Target, large ribosomal subunit protein uL22 from the Parcubacteria group: MKVFAHARHLRMSPRKVRLIADLVRGLDVSSARRQLMVSKKAASDIVLKLLNSAAANAEHNFQLPTDHLRIVSITVDGGPVLYRYRPRAFGRSAPIRKRTSHVTIALEAPESPSTRTTYGK

Starting binder, a nanobody, numbered sequentially rather than by an antibody scheme: QVQLVESGGGLVQAGGSLTLSCVASGRSFSDYDMGWFRQAPGKEREFVAAITSKYGIENYADSVKGRFTISRDDAKNTVYLQMNSLKPEETAVYYCAARDPSIESLRPSAFAYWGQGTQVTVSS

The predicted pose of the binder on its target:
Amino acid sequence: MKVFAHARHLRMSPRKVRLIADLVRGLDVSSARRQLMVSKKAASDIVLKLLNSAAANAEHNFQLPTDHLRIVSITVDGGPVLYRYRPRAFGRSAPIRKRTSHVTIALEAPESPSTRTTYGK
Amino acid sequence: QVQLVESGGGLVQAGGSLTLSCVASGRSFSDYDMGWFRQAPGKEREFVAAITSKYGIENYADSVKGRFTISRDDAKNTVYLQMNSLKPEETAVYYCAARDPSIESLRPSAFAYWGQGTQVTVSS
């Protein structure tokens, strides 16, 4: 059973995000949090927030401690390229490409998840 | 204090599309995570989708994943729910809700502020 969280249109290049994704792929949630919390890179904060959101979704669906879930997939795709133009003298302008990312994390739930609904009112 | 007002509900045929909006007033909208919940007659309120204030991280209920998209526009203090390929069982009152970003639970009790709801009716 897999649980997902998504971030679309992140204003960060896929290469920067992939470096952090590679650090945590395959780790359990608690190990991944420790790695991400000690890192000072901006992409680490993004991945940490994404991980925590996916863990909250897993708790909502399965009523399970999330520290034992594993990061089975973290994918980083290129999003739309944003163009900005820097004004230049004499009517010339050169586009500046700003890369964006779509990031999806998947956590794997234990084999025997609870079937009880946990909705409050 | 944050006040939330939903709009965009209505009657739509199965397979159709509808966009819900939720406008926030009062304190800064950009400080809150936002969510959509729904409640069908005789049923408990259930989670539909959420989007965080930081990084815009999206979560969806399994039943709507791939068909619904949540988004936010902080300049307009508005959160949206684009609903595509609607099914009759999605007939419900849809509620917009706001959560402190330090809280990560998707349960209704984690959301401090609620709108009045907007009715969505999907006919077969």

The target's site combines a helical surface, from Ala42 to Asn61, with strand residues between Lys2 and Leu10. The binder meets it mainly through its CDR2 and CDR3 loops. All structures and binding effects here are predictions from computer-generated interfaces, not measurements. Substitutions are always in the binder, and the starting sequence is the first working design.

## Candidate 1

Problem: With phenylalanine in place of Tyr55 and glycine in place of Asn59, both in CDR2, would this candidate outbind the working design?

Solution: Probably not; it would fall far short, with no reliable pose. Tyr55 lies against target Leu10, Asp45, Ile46 and Lys49, hydrogen-bonding to Asp45. Asn59 touches target Ser53 and hydrogen-bonds to target Asn57. Neither new side chain can form such bonds.

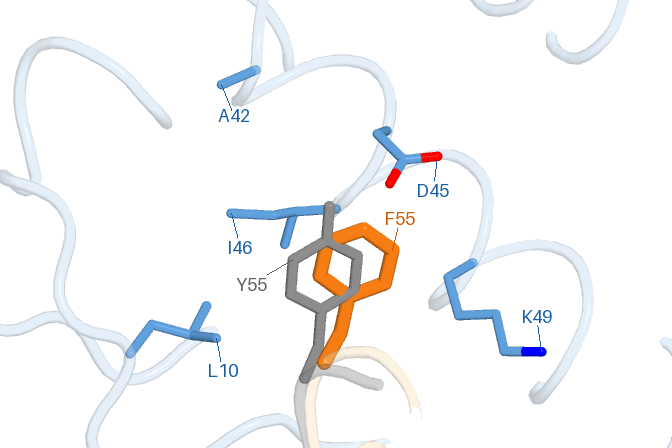
Phe55 (orange) and the original tyrosine (gray), overlaid on the earlier pose near target Leu10, Asp45, Ile46 and Lys49 (blue). The close-ups each come from a single predicted structure, whose polar contacts are dashed; a bond that most other predictions lack is treated as absent in the text.

## Candidate 2

Problem: What do valine in place of Tyr55 and histidine in place of Glu58 do to affinity?

Solution: They sharply lower predicted affinity, leaving placement uncertain. Glu58, in CDR2, forms a salt bridge with target Arg8 and a backbone-to-backbone hydrogen bond with target His6. Histidine lacks the negative charge, and valine lacks tyrosine's reach.

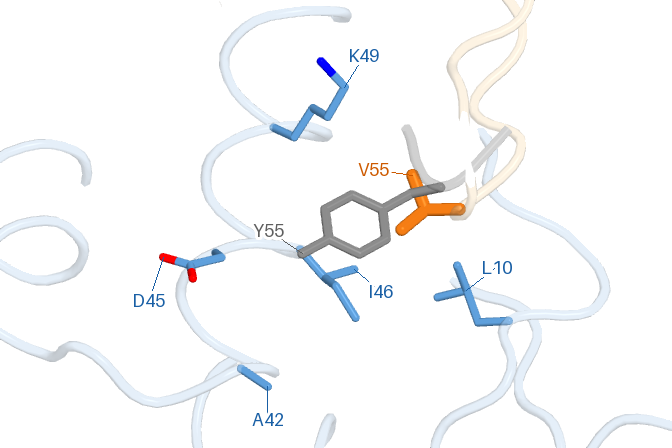
Valine replacing Tyr55, with target Leu10, Asp45, Ile46 and Lys49.

## Candidate 3

Problem: Evaluate methionine in place of Tyr55 and leucine in place of Asn59.

Solution: The candidate probably underperforms the working design by far, and no dependable complex emerges. These nonpolar side chains cannot reproduce the hydrogen bonds to target Asp45 and Asn57.

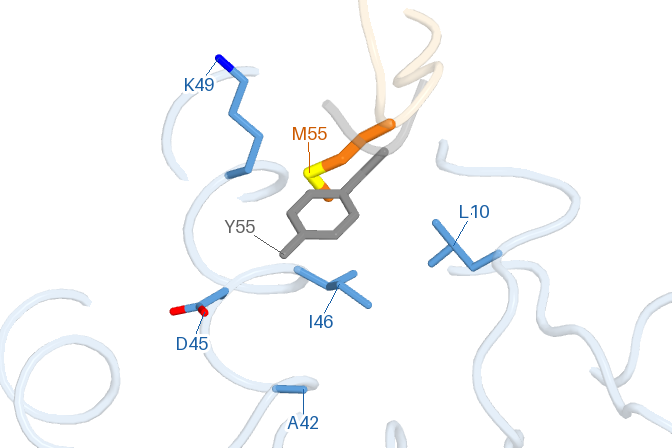
Methionine replacing Tyr55, with target Leu10, Asp45, Ile46 and Lys49.

## Candidate 4

Problem: Would tyrosine in place of Lys54 and serine in place of Asn59 beat the working design?

Solution: Probably not; predicted binding is far weaker, and the pose is doubtful. Lys54, in CDR2, forms a salt bridge with target Asp45, which neutral tyrosine cannot do. Serine may also be too short to keep Asn59's contacts.

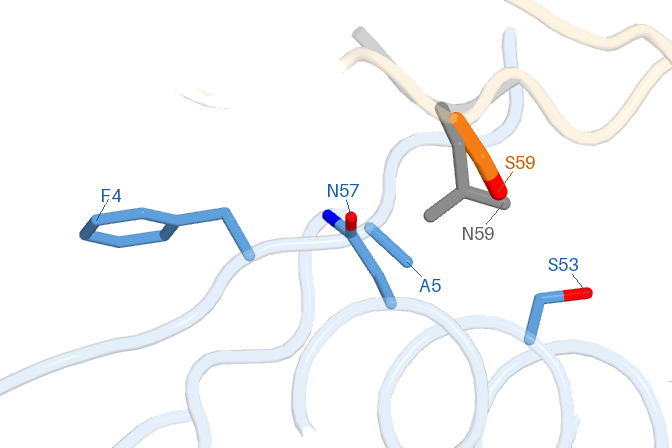
Serine replacing Asn59, with target Phe4, Ala5, Ser53 and Asn57.

## Candidate 5

Problem: How does affinity respond to leucine in place of Thr52 and isoleucine in place of Glu58?

Solution: It is predicted to plunge, with no convincing placement. Thr52, in CDR2, rests against target Lys49, where leucine adds bulk. Isoleucine removes the charge that pairs with target Arg8.

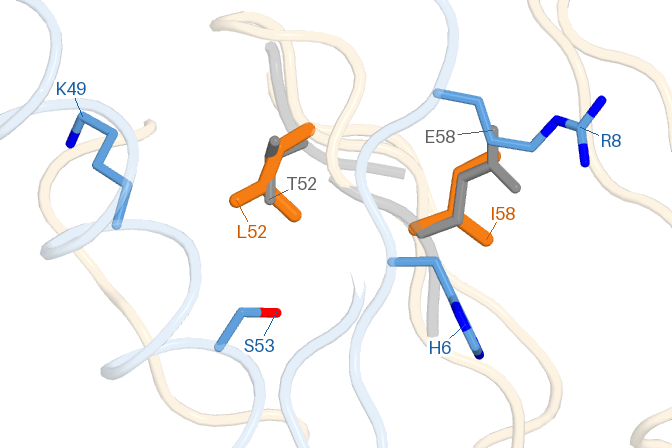
Leucine replacing Thr52 and isoleucine replacing Glu58, with target His6, Arg8, Lys49 and Ser53.

## Candidate 6

Problem: Assess glutamine in place of Glu104 and valine in place of Leu106, both in CDR3.

Solution: The candidate probably underperforms the working design. Glutamine keeps Glu104's contact with target Asn52. Leu106 spans target Ala56, Asn57 and His60, whereas shorter valine retains only His60. That loss may outweigh the gains elsewhere: Lys54 meets target Lys49, and Asn59 hydrogen-bonds to target Ser53's backbone.

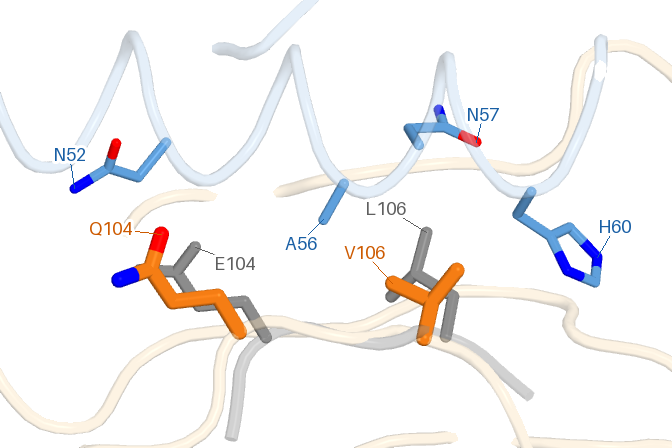
Glutamine replacing Glu104 and valine replacing Leu106, with target Asn52, Ala56, Asn57 and His60.

## Candidate 7

Problem: Would alanine in place of Glu58 and tyrosine in place of Arg107 improve binding?

Solution: Probably not; the candidate would trail badly, and its position is unresolved. Arg107, in CDR3, only grazes target His60, so losing the salt bridge to target Arg8 is the more visible cost, though either substitution could matter.

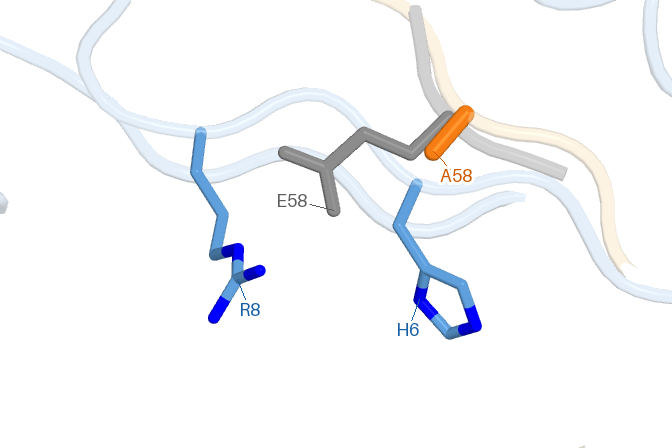
Alanine replacing Glu58, with target His6 and Arg8.

## Candidate 8

Problem: What happens to affinity with phenylalanine in place of Tyr55 and tyrosine in place of Leu106?

Solution: Predicted affinity falls. Phenylalanine keeps tyrosine's packing but loses the hydrogen bond to target Asp45, and Lys54's salt bridge to that residue also disappears. Tyr106 contacts target Ala56 and Asn57 but gives up His60.

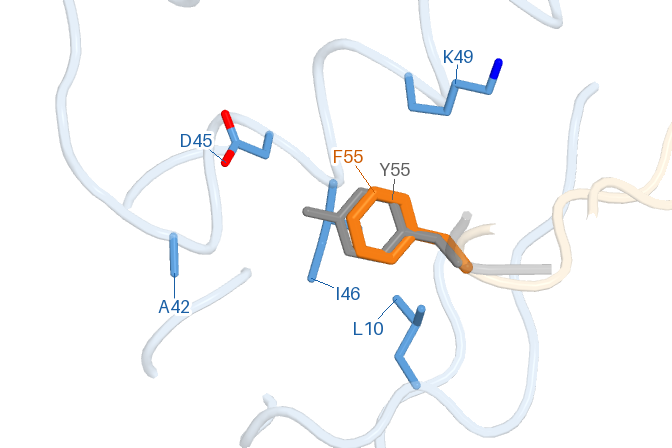
Phenylalanine replacing Tyr55, with target Leu10, Asp45, Ile46 and Lys49.

## Candidate 9

Problem: Evaluate proline in place of Glu58 and phenylalanine in place of Glu104.

Solution: The candidate probably does far worse than the working design, with no trustworthy pose. Proline has neither a charge for target Arg8 nor a backbone NH, so it may disturb the pairing with target His6. Phenylalanine's effect near target Asn52 cannot be separated out.

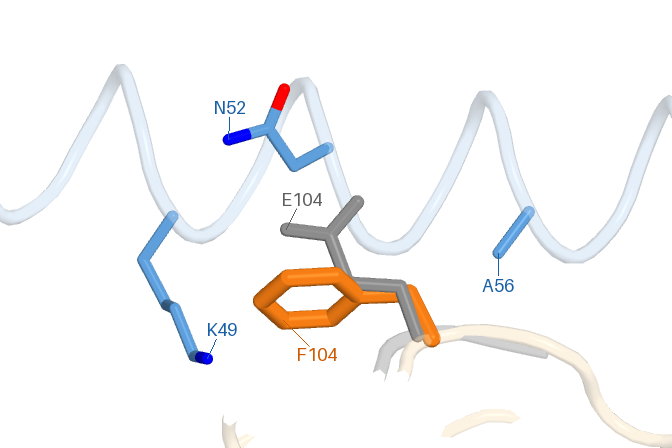
Phenylalanine replacing Glu104, overlaid on the earlier pose near target Lys49, Asn52 and Ala56.

## Candidate 10

Problem: Would methionine in place of Tyr55 and phenylalanine in place of Ile57 outbind the working design?

Solution: Probably not; it would lag far behind, with uncertain docking. Ile57, in CDR2, nestles against target Lys49 and Leu50. A rigid ring may fit poorly there, while methionine removes the neighbouring ring and hydroxyl.

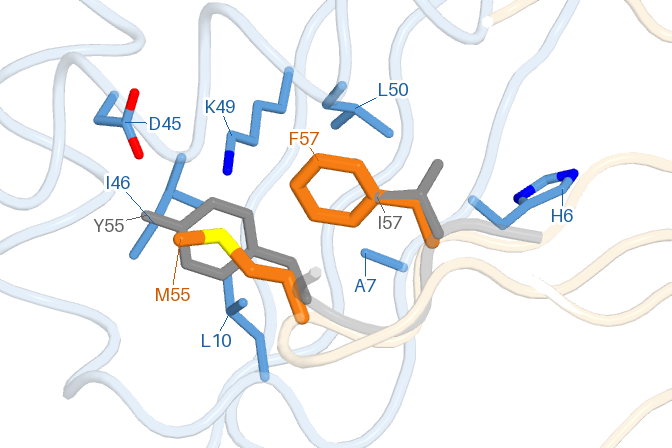
Methionine replacing Tyr55 and phenylalanine replacing Ile57, with target Leu10, Ile46, Lys49 and Leu50.

## Candidate 11

Problem: What do phenylalanine in place of Tyr55 and tyrosine in place of Glu104 do to affinity?

Solution: They leave predicted affinity about unchanged, so the working design stays. Phe55 keeps its packing without the hydrogen bond to target Asp45. Tyr104 touches target Asn52 and Arg33, hydrogen-bonding to the latter.

The pose shifts. Binder Asp33 gains a salt bridge to target Lys49, and Asn59 gains hydrogen bonds to target Ser53. Binder Glu58 and Tyr60 lose their hold on target His6, and Leu106 leaves target Asn57. Gains and losses appear to cancel.

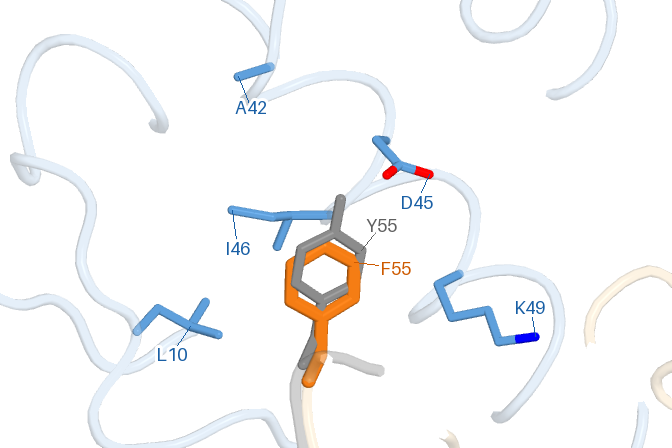
Phenylalanine replacing Tyr55, with target Leu10, Asp45, Ile46 and Lys49.

## Candidate 12

Problem: Assess isoleucine in place of Thr52 and arginine in place of Ile57.

Solution: The candidate probably underperforms severely and finds no clear pose. Both original residues touch target Lys49. Arginine would bring positive charge beside that lysine and nonpolar target Leu50, a plausible mismatch, while isoleucine removes threonine's hydroxyl.

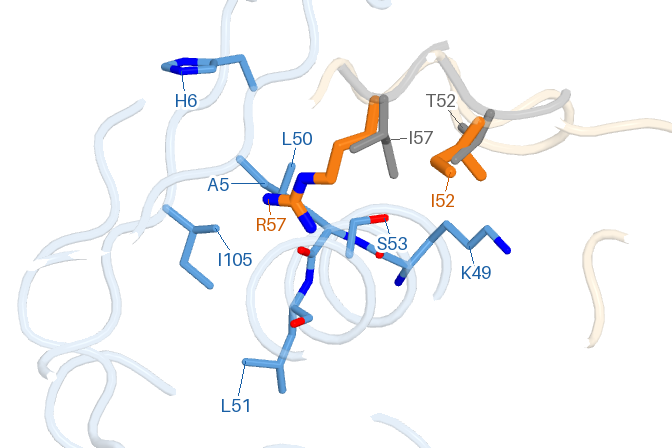
Isoleucine replacing Thr52 and arginine replacing Ile57, overlaid on the earlier pose near target Lys49, Leu50 and Ser53.

## Candidate 13

Problem: Would tryptophan in place of Pro101 and tyrosine in place of Arg107 beat the working design?

Solution: Probably not; predicted binding is far poorer, with no credible placement. The backbone of Pro101, in CDR3, hydrogen-bonds to target Lys49. Exchanging proline's constraint for a bulky ring may reshape the loop. Arg107's faint contact with target His60 explains little.

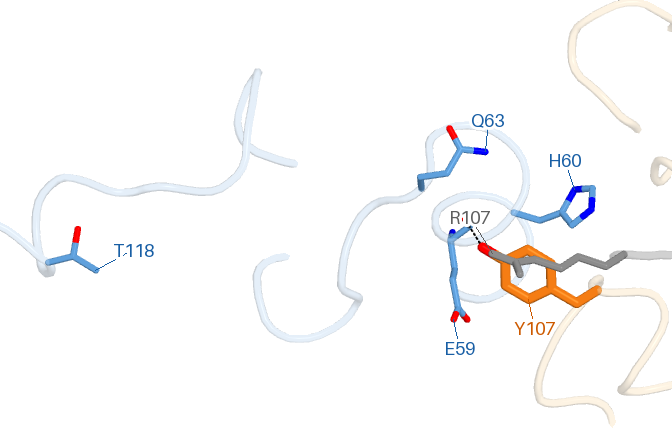
Tyrosine replacing Arg107, with target Glu59, His60 and Gln63.

## Candidate 14

Problem: How does affinity respond to threonine in place of Lys54 and proline in place of Tyr55?

Solution: It is expected to drop steeply, and the pose is unreliable. The substitutions remove both the charge and the tyrosine hydroxyl that engage target Asp45, and proline may distort CDR2.

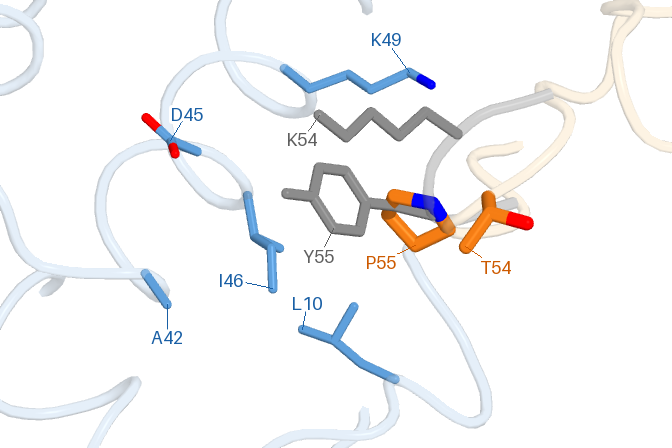
Threonine replacing Lys54 and proline replacing Tyr55, with target Leu10, Asp45, Ile46 and Lys49.

## Candidate 15

Problem: Evaluate threonine in place of Asn59 and serine in place of Glu104.

Solution: The candidate probably outperforms the working design, and both substitutions carry forward. Thr59 trades the hydrogen bond to target Asn57 for packing against target Ala5, Ser53 and Asn57; its compact, branched shape may suit this junction of strand and helix. Ser104 only brushes target Asn52 and Ala56. Neither substitution can be credited alone.

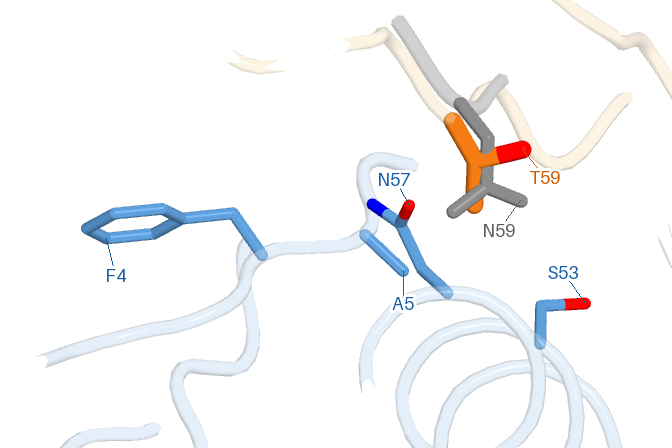
Threonine replacing Asn59, with target Phe4, Ala5, Ser53 and Asn57.

## Candidate 16

Problem: Would lysine in place of Gly56 and tyrosine in place of Ser104 beat the new working design?

Solution: Most likely, yes, and both carry forward. Tyrosine turns serine's glancing contact into packing against target Asn52, plausibly through its broad ring. In CDR2, Gly56 skims target His6 and Ala7, and lysine adds only a light touch on target Arg8, so contacts reveal little about its contribution.

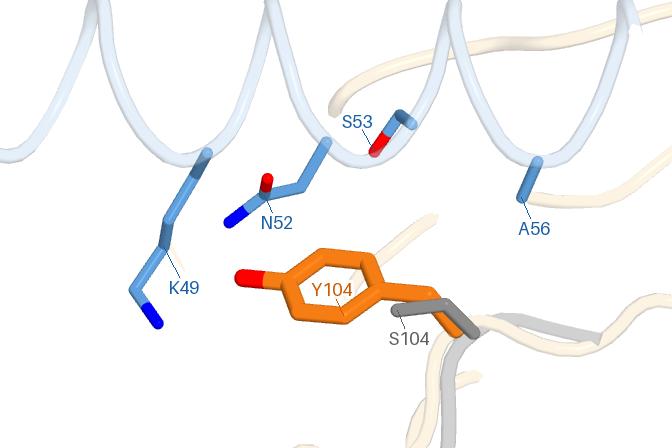
Tyrosine replacing Ser104, with target Lys49, Asn52, Ser53 and Ala56.

## Candidate 17

Problem: What do proline in place of Tyr55 and arginine in place of Tyr104 do to affinity?

Solution: They greatly lower predicted affinity. Proline still touches target Leu10 and Ile46 but loses Asp45 and Lys49, a likely cost. Arginine keeps the contact with target Asn52. Lys54 swaps packing against target Lys49 for a backbone hydrogen bond, and Leu106 loses target His60.

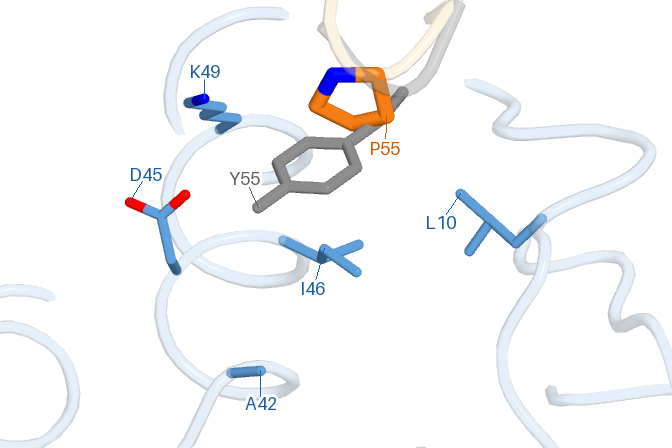
Proline replacing Tyr55, with target Leu10, Asp45, Ile46 and Lys49.

## What the predictions favor

Candidate 16 is the best overall, carrying Lys56, Thr59 and Tyr104. It has a confidently modelled interface and is predicted to bind far better than the starting design.

Final sequence: QVQLVESGGGLVQAGGSLTLSCVASGRSFSDYDMGWFRQAPGKEREFVAAITSKYKIETYADSVKGRFTISRDDAKNTVYLQMNSLKPEETAVYYCAARDPSIYSLRPSAFAYWGQGTQVTVSS

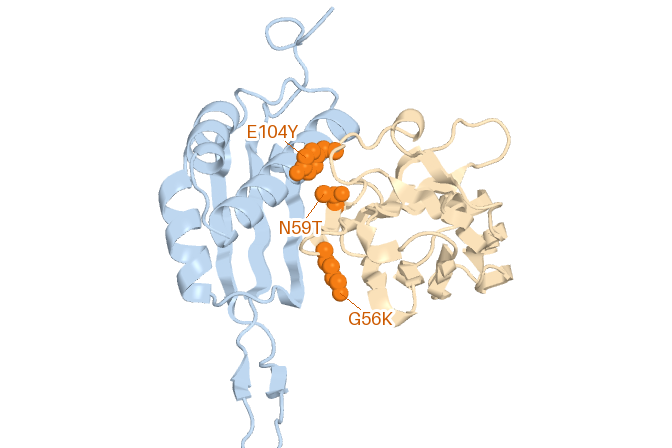
The final complex, with the target pale blue, the binder pale orange and changed side chains as orange spheres.

Because substitutions come in pairs, individual preferences are inferences. In CDR2, the predictions favor positive Lys54 opposite target Asp45, and an aromatic residue at 55, preferably tyrosine, across target Leu10, Asp45, Ile46 and Lys49. They also favor aliphatic Ile57 against target Lys49 and Leu50, acidic Glu58 beside target His6 and Arg8, and compact Thr59 against target Ala5, Ser53 and Asn57.

In CDR3, they favor tyrosine at 104 against target Asn52, though this position accepts varied side chains, and leucine at 106 across target Ala56, Asn57 and His60. The binder's framework adds Phe47 against target His60 and Tyr60 against target His6.

The predictions argue against removing the charges at 54 or 58, losing the ring at 55, putting proline at 55 or 58, enlarging 52, 57 or 101, or resizing 106.